Reshaping a minibinder against a Streptomyces RelE/ParE toxin

The target is a Streptomyces toxin of the RelE/ParE family, part of a type II toxin-antitoxin system. The site spans several strands, their neighboring loops and part of a helix, and it faces two helices of a 69-residue minibinder.

Target sequence, possibly one domain of the protein: MSSAQSTALEPILSVQAREEYHSLNDAQASVIDRALGMLARDPEARGTVDEGQGARRAFVSQELQIRYGTHEQYLVIAEIIVTGGGFLLGGGA

Starting binder: HIDLPKLWRHMKFNIRMGVAKMIIEAGKPGPSPKERKKIMKKAKKINKKLMKKAAKFMKKLEKAQAAAQ

Here is the predicted structure of the unmutated complex.
């Protein structure tokens, strides 16, 4: 019946996650775009952890993380986190 | 003793997710681009208000925790 269709979730960014996304450089944004596609197909994919209270965290790269949850057919991105000095080359002083 | 940074992170997540859910629900009746912009504006307002209330609540908890030592 409907099982022939993809049931991938639809990614949607929270108000703040959209602002965080737009602060990324092009390489970072590209990595996030790929991760969103992967998480939309499998929100519990390898490299993700359950943080409780409906929150999950994806370790997208060594410098990028996403905190997110699911709601109906949506993958809702609550936060995009840049860790470990991903901008040290450009911002040092 | 309460892990206040952890509590703050969860409150932040819940507010962001809750506001996102509101936008999703409001968008379902077939909104025009104008209506969607209006909903986004309202959602930002509610988000700001909820974040303010949460910060106030966290401040009260900090005080109460300090007083109990």
């Amino acid at each position: 019946m409907s099982s022939a269709q993809s049931t991938a979730l639809e990614p949607i960014l929270s108000v703040q996650a959209r602002e965080e996304y737009h602060s990324l450089n092009d390489a970072q944004a590209s990595v996030i775009d790929r991760a969103l596609g992967m998480l939309a197909r499998d929100p519990e994919a390898r490299g993700t952890v359950d943080e409780g209270q409906g929150a999950r965290r994806a370790f997208v790269s060594q410098e990028l993380q996403i905190r997110y949850g699911t709601h109906e057919q949506y993958l809702v991105i609550a936060e995009i986190i840049v860790t470990g000095g991903g901008f040290l080359l450009g911002g040092g002083a | 003793h309460i892990d206040l940074p952890k509590l703050w992170r969860h409150m932040k997540f819940n507010i962001r997710m809750g506001v996102a859910k509101m936008i999703i629900e409001a968008g379902k009746p077939g909104p025009s681009p104008k209506e969607r912009k209006k909903i986004m504006k309202k959602a930002k307002k509610i988000n700001k208000k909820l974040m303010k209330k949460a910060a106030k609540f966290m401040k009260k908890l900090e005080k109460a925790q300090a007083a109990a030592q």

Every complex here is a computer model, and every binding outcome is a prediction rather than a measurement. Replacements are made in the binder, and each variant is built from and compared with the best design so far.

1. Problem: What follows from N14A and R16Y, both in the first helix? Solution: The pair is predicted to be very helpful and is carried forward. Y16 gives up arginine's salt bridge to target E20 and hydrogen bond to the target A78 backbone, but still rests against target Q16 and A78 and now reaches E79. A14 loses a faint contact with target Q53, while binder M40 and N47 settle against target R18 and V15, respectively. A broad ring may suit this surface, though neither replacement can be credited alone.

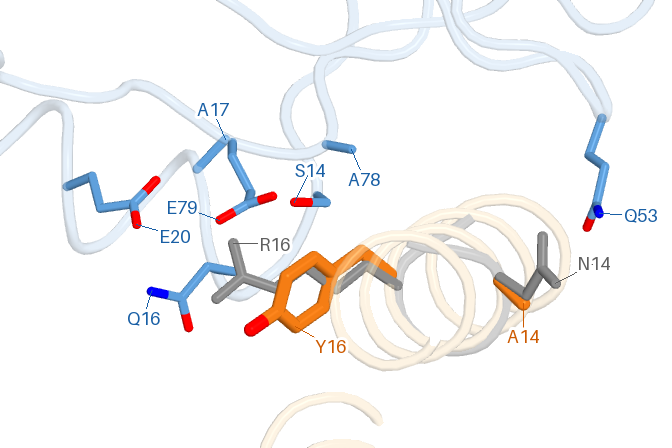
R16Y and N14A, with old side chains gray, new ones orange and target residues, including Q16, E20, Q53, A78 and E79, blue. Each close-up shows one of several predicted models, with close polar atoms joined by dashes; only those that persist from model to model count as bonds in the text.

2. Problem: How does the binder fare with F13A and K21R in the first helix? Solution: This variant is predicted to be very harmful, and the model cannot place it reliably. F13 had covered target G54, A55, R67, Y68 and A78, while K21 lay against target H71. Arginine keeps lysine's charge, whereas alanine removes an entire ring, so F13A is the likelier cause.

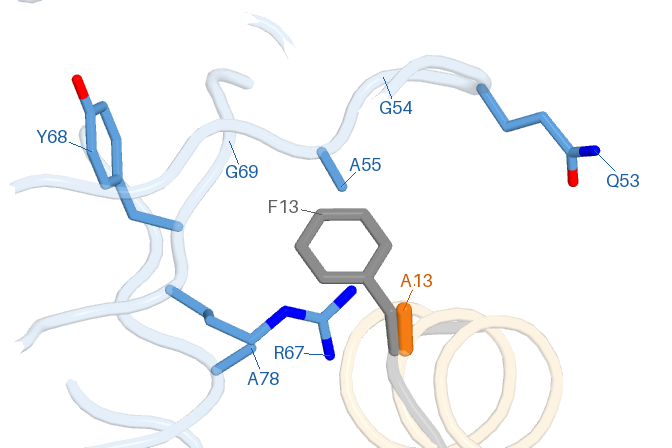
F13A laid onto the earlier design's pose, near target G54, A55, R67, Y68 and A78.

3. Problem: Does shortening a first-helix acid with E25D matter? Solution: The replacement is predicted to be harmless, without a gain, and the design keeps E25. Both side chains put a negative charge near target E72, so any repulsion presumably remains.

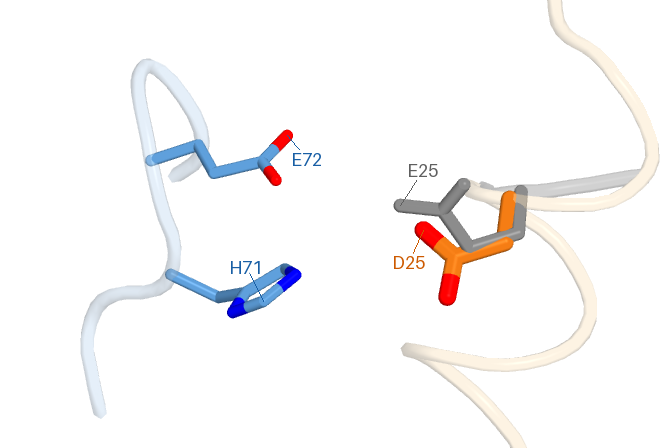
E25D beside target H71 and E72.

4. Problem: What do F13L and A20G do in the first helix? Solution: Together they are predicted to be very harmful, leaving no dependable binding arrangement. Leucine is hydrophobic but lacks the flat face that F13 spreads across the target strands. Glycine removes the methyl group that touched target S14 and can loosen a helix. Either loss could matter.

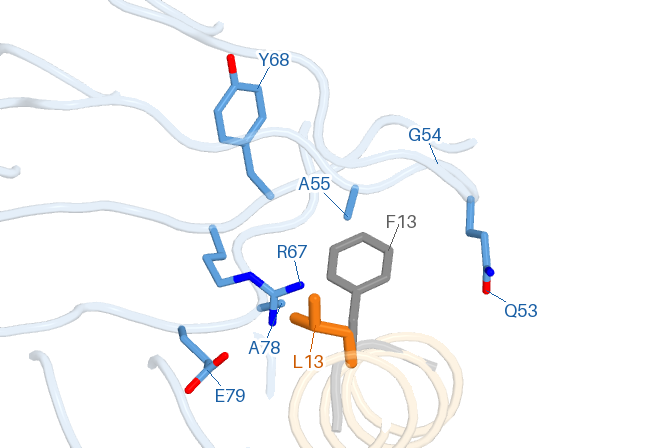
F13L laid onto the earlier design's pose, near target A55, R67, Y68 and A78.

5. Problem: What happens with E25L in the first helix and A43E in the second? Solution: The prediction is that the pair is very harmful. L25 removes the like charge near target E72 but only grazes H71 and E72. E43 lies against target V15, which alanine had brushed, and forms a salt bridge with target R18, while binder K44 pairs with target E19. However, binder K28 loses its bridge to target E72, and binder M40 and N47 leave target R18 and V15. The new charge pairs apparently fail to repay these losses.

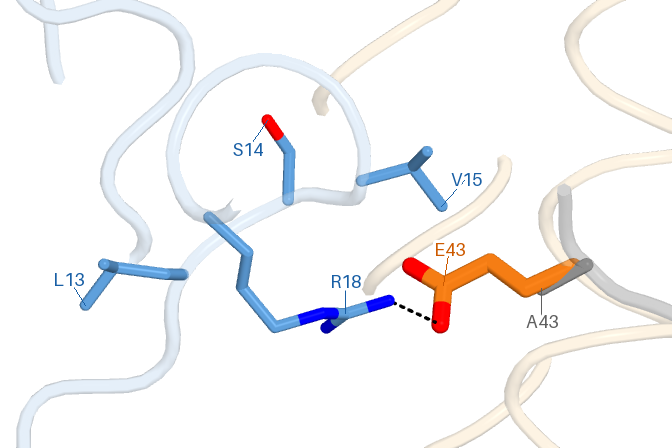
A43E beside target V15 and R18.

6. Problem: What does A43E do alone? Solution: It is predicted to be harmful, though less so than the pair. E43 again meets target V15 and bridges to R18, so the contacts do not explain the decline; shedding water from a charged group may cost more than the bridge returns. The comparison suggests that E25L adds harm when E43 is present.

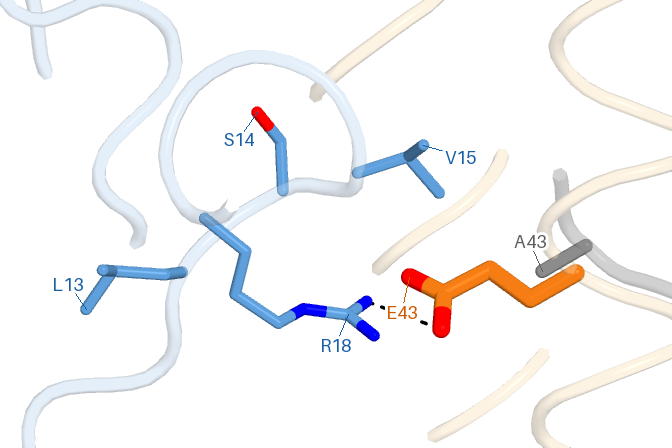
A43E with target L13, S14, V15 and R18.

7. Problem: How does H10N, early in the first helix, affect the design? Solution: This replacement is predicted to be helpful and joins the best design so far. Histidine leaned on target Q53, whereas asparagine only skims Q53 and R67. No stronger contact accounts for the gain, but a smaller polar group may fit more easily beside this target loop.

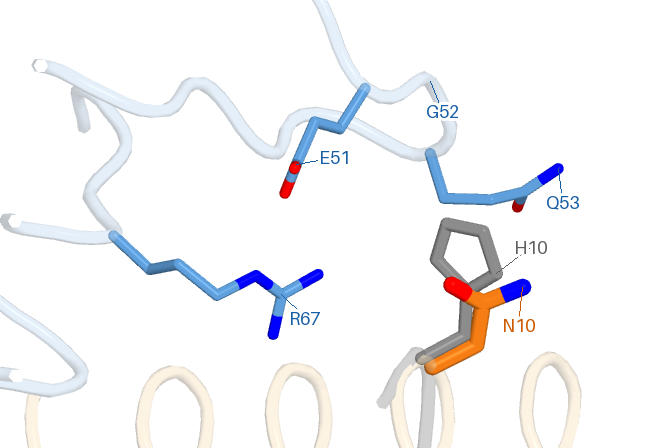
H10N near target Q53 and R67.

8. Problem: What comes of M17F in the middle of the first helix? Solution: The variant is predicted to be harmful and is set aside. Methionine touches target G69 and V76, and phenylalanine extends that contact to T70 and H71. The wider coverage does not explain the result, although a rigid ring may be harder to accommodate in this design.

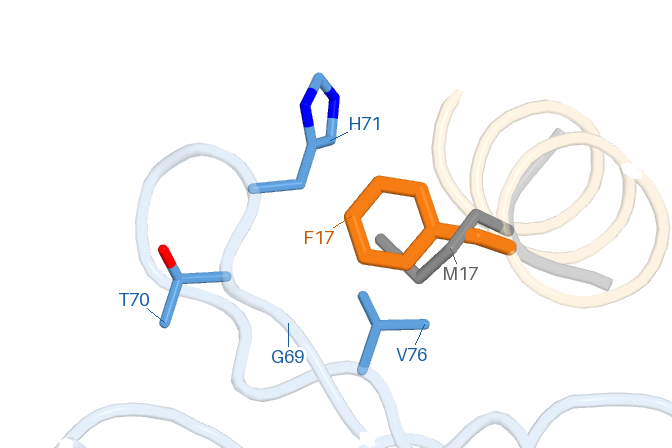
M17F against target G69, T70, H71 and V76.

9. Problem: What is the effect of Y16K in the first helix? Solution: Lysine is predicted to be very harmful, and the binder's position becomes uncertain. Tyrosine had rested on target Q16, A78 and E79. The starting arginine could dock here, so positive charge alone is an unlikely cause. Lysine may miss the flat end group that arginine and tyrosine share.

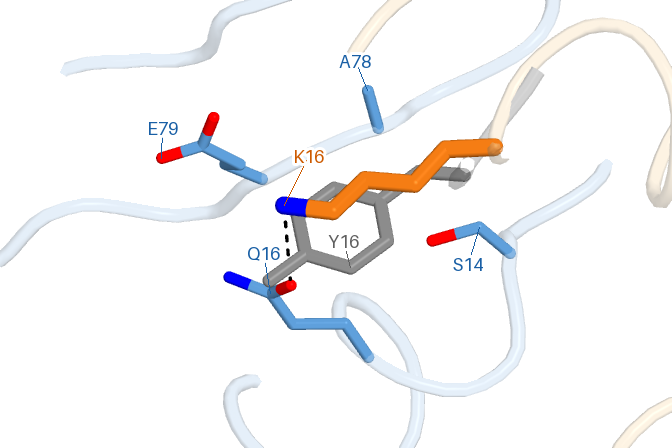
Y16K near target S14, Q16, A78 and E79.

10. Problem: How do the first-helix replacements F13M and Y16F perform together? Solution: They are predicted to be very harmful, with no trustworthy model of the complex. Methionine puts a flexible chain where F13 covered target A55, R67 and their neighbors. F16 keeps the ring that met target Q16, A78 and E79 but lacks the hydroxyl. Losing the ring at 13 is the larger change, though a role for the hydroxyl cannot be excluded.

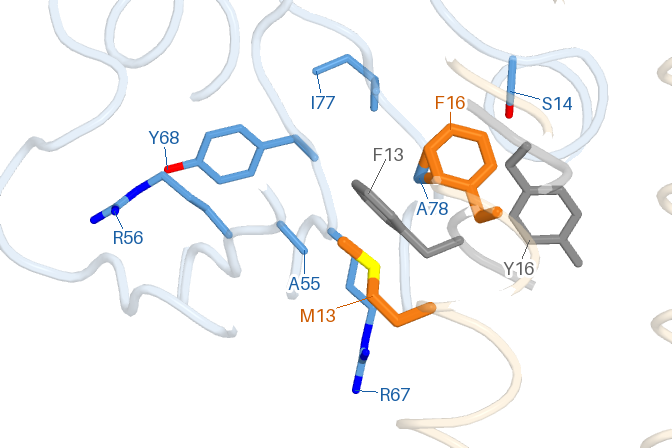
F13M and Y16F near target S14, A55, R67, Y68 and A78.

11. Problem: What results from Y16Q in the first helix with N47W in the second? Solution: This combination is predicted to be very harmful. Binder Q16 hydrogen bonds to target Q16 and the A78 backbone but lacks tyrosine's contact with E79. W47, for all its bulk, meets only target V15, as asparagine did. The first helix also shifts its contacts: N10, A20 and I23 gain target Q53, V76 and I12, respectively, while M17 leaves target G69 and R9 moves away from the like charge of target R57. The new contacts seem a poor exchange for the tyrosine ring, though W47 may share the blame.

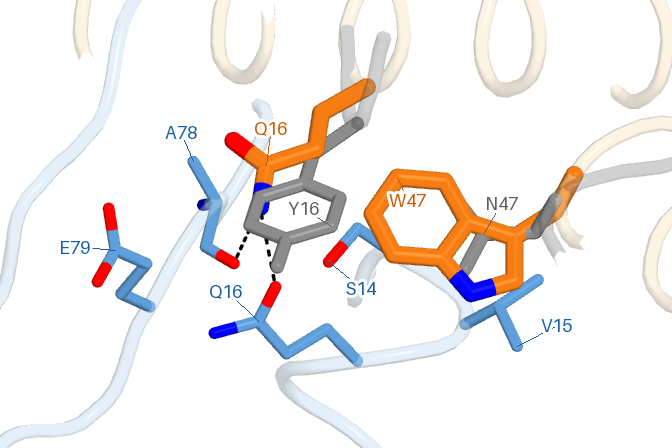
Y16Q and N47W beside target V15, Q16, A78 and E79.

12. Problem: What happens when M17F is combined with P29G, at the end of the first helix? Solution: The pair is predicted to be helpful, and both replacements are kept. F17 again adds target T70 and H71 to methionine's contacts with G69 and V76. Neither proline nor glycine at 29 touches the target steadily, yet P29G is all that separates this variant from variant 8. Glycine may free the backbone to seat the ring better; its effect without F17 is untested.

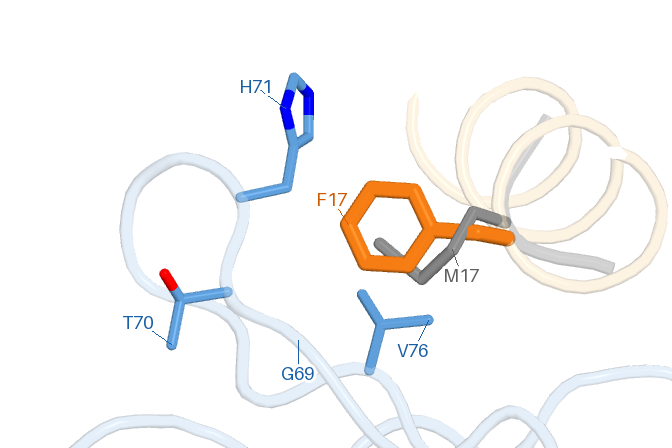
M17F among target G69, T70, H71 and V76.

13. Problem: What do F13N and I24E do along the first helix? Solution: The outcome is predicted to be very harmful, and no reliable placement emerges. F13 had lain across the target patch around A55 and Y68, and I24 against target Y74. Making both polar probably sacrifices hydrophobic contact, but their shares cannot be separated.

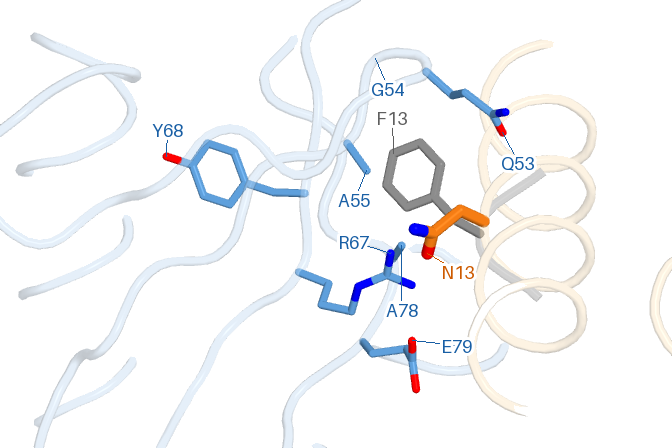
F13N laid onto the earlier design's pose, near target G54, A55, R67, Y68 and A78.

14. Problem: How does Y16Q fare alongside A43L in the second helix? Solution: This variant is predicted to be harmful. Binder Q16 hydrogen bonds to target S14 and the target Q16 backbone and still touches A78, but tyrosine's contact with E79 is gone, and binder A20 leaves target S14. L43 lacks even alanine's slight contact with target V15. As in variant 11, hydrogen bonds appear not to substitute for the ring, though glutamine is never tested alone.

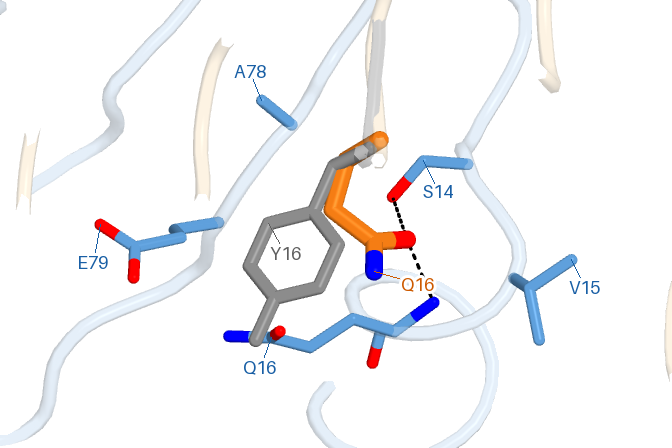
Y16Q near target S14, Q16, A78 and E79.

15. Problem: What follows from K12E and K28Y in the first helix? Solution: These replacements are predicted to be very harmful, leaving the docking unresolved. K12 formed a salt bridge with target E79, and K28 with target E72. Glutamate would face a like charge and tyrosine cannot form an ion pair, so lost charge complementarity is a plausible cause, at either position or both.

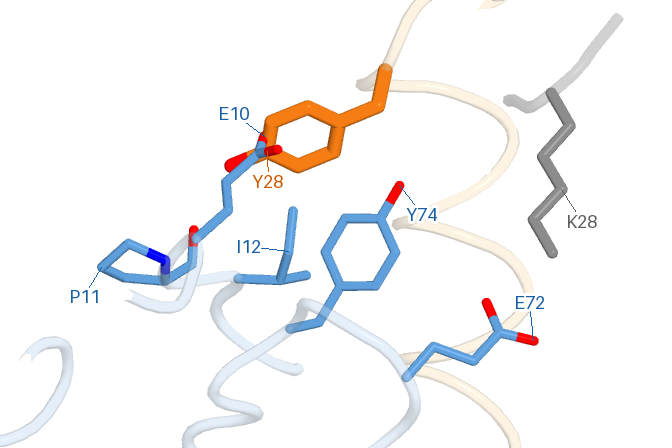
K28Y laid onto the earlier design's pose, near target I12, E72 and Y74.

16. Problem: What is the effect of F17T in the first helix with M40W in the second? Solution: The pair is predicted to be harmless but brings no advantage, so it is not adopted. T17 retains target V76 while giving up G69, T70 and H71. W40 keeps methionine's contact with target R18 and adds V15. A gain may offset a loss, or both changes may matter little.

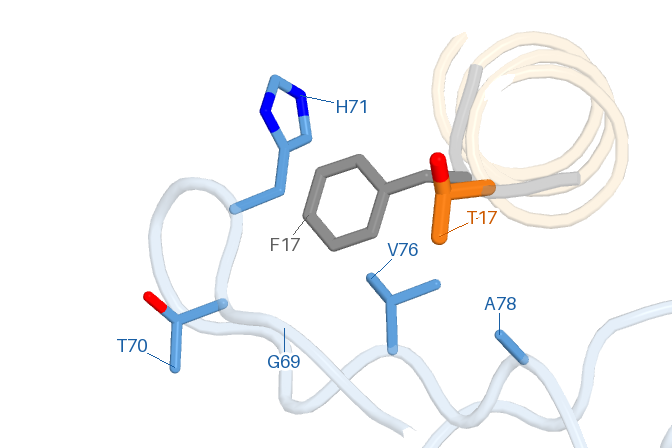
F17T near target G69, T70, H71 and V76.

17. Problem: How does the design respond to A20R in the first helix and N47Q in the second? Solution: The variant is predicted to be very harmful and cannot be docked with confidence. A20 sat against target S14, where a long, charged arginine may have no room. Lengthening N47, which touched target V15, is the milder change, but it may contribute.

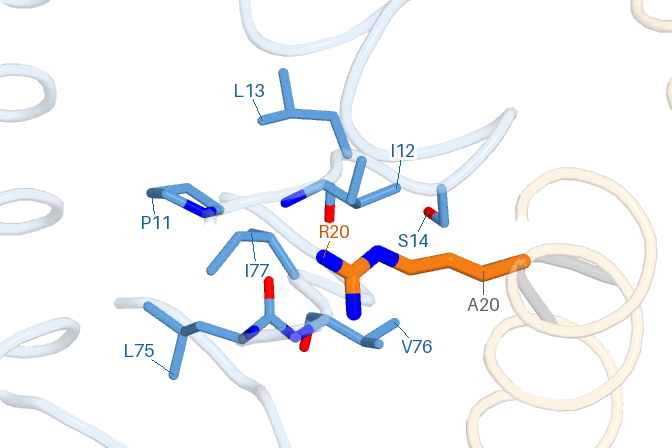
A20R laid onto the earlier design's pose, near target I12, S14 and V76.

The best design overall is variant 12, which carries H10N, N14A, R16Y, M17F and P29G. It has a confidently modeled interface and is predicted to bind far better than the starting design.

Final binder: HIDLPKLWRNMKFAIYFGVAKMIIEAGKGGPSPKERKKIMKKAKKINKKLMKKAAKFMKKLEKAQAAAQ

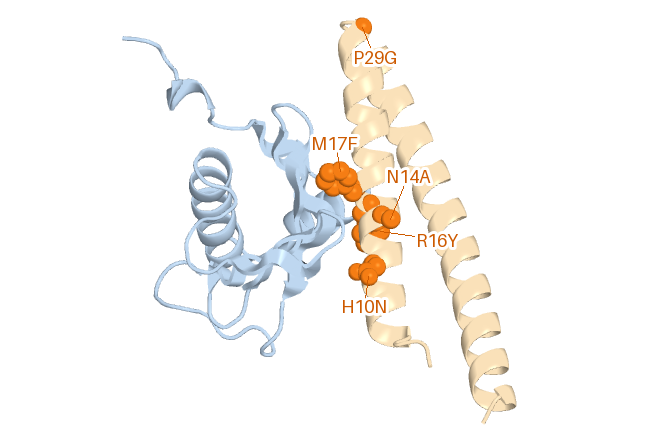
The whole final complex, with the target pale blue, the binder pale orange and side chains that differ from the start as orange spheres.

The predictions favor an interface carried by the binder's first helix, with F13 over target G54, A55, R67, Y68 and A78, and Y16 against target Q16, A78 and E79. Position 17 tolerates more variety near target V76, with phenylalanine favored when paired with G29. The preferred design also has a small polar N10, a compact A20 by target S14, a hydrophobic I24 against target Y74, and lysines at 12 and 28 facing target E79 and E72. In its second helix, M40 meets target R18, and K44 and N47 meet target V15.

The predictions argue against lysine at 16 and glutamate at 43. On the less certain evidence of paired replacements, they also discourage removing the ring at 13, putting glutamine at 16, glycine or arginine at 20 or leucine at 25, and giving up the lysines at 12 and 28 together. An extra salt bridge or hydrogen bond does not by itself ensure better predicted binding to this target.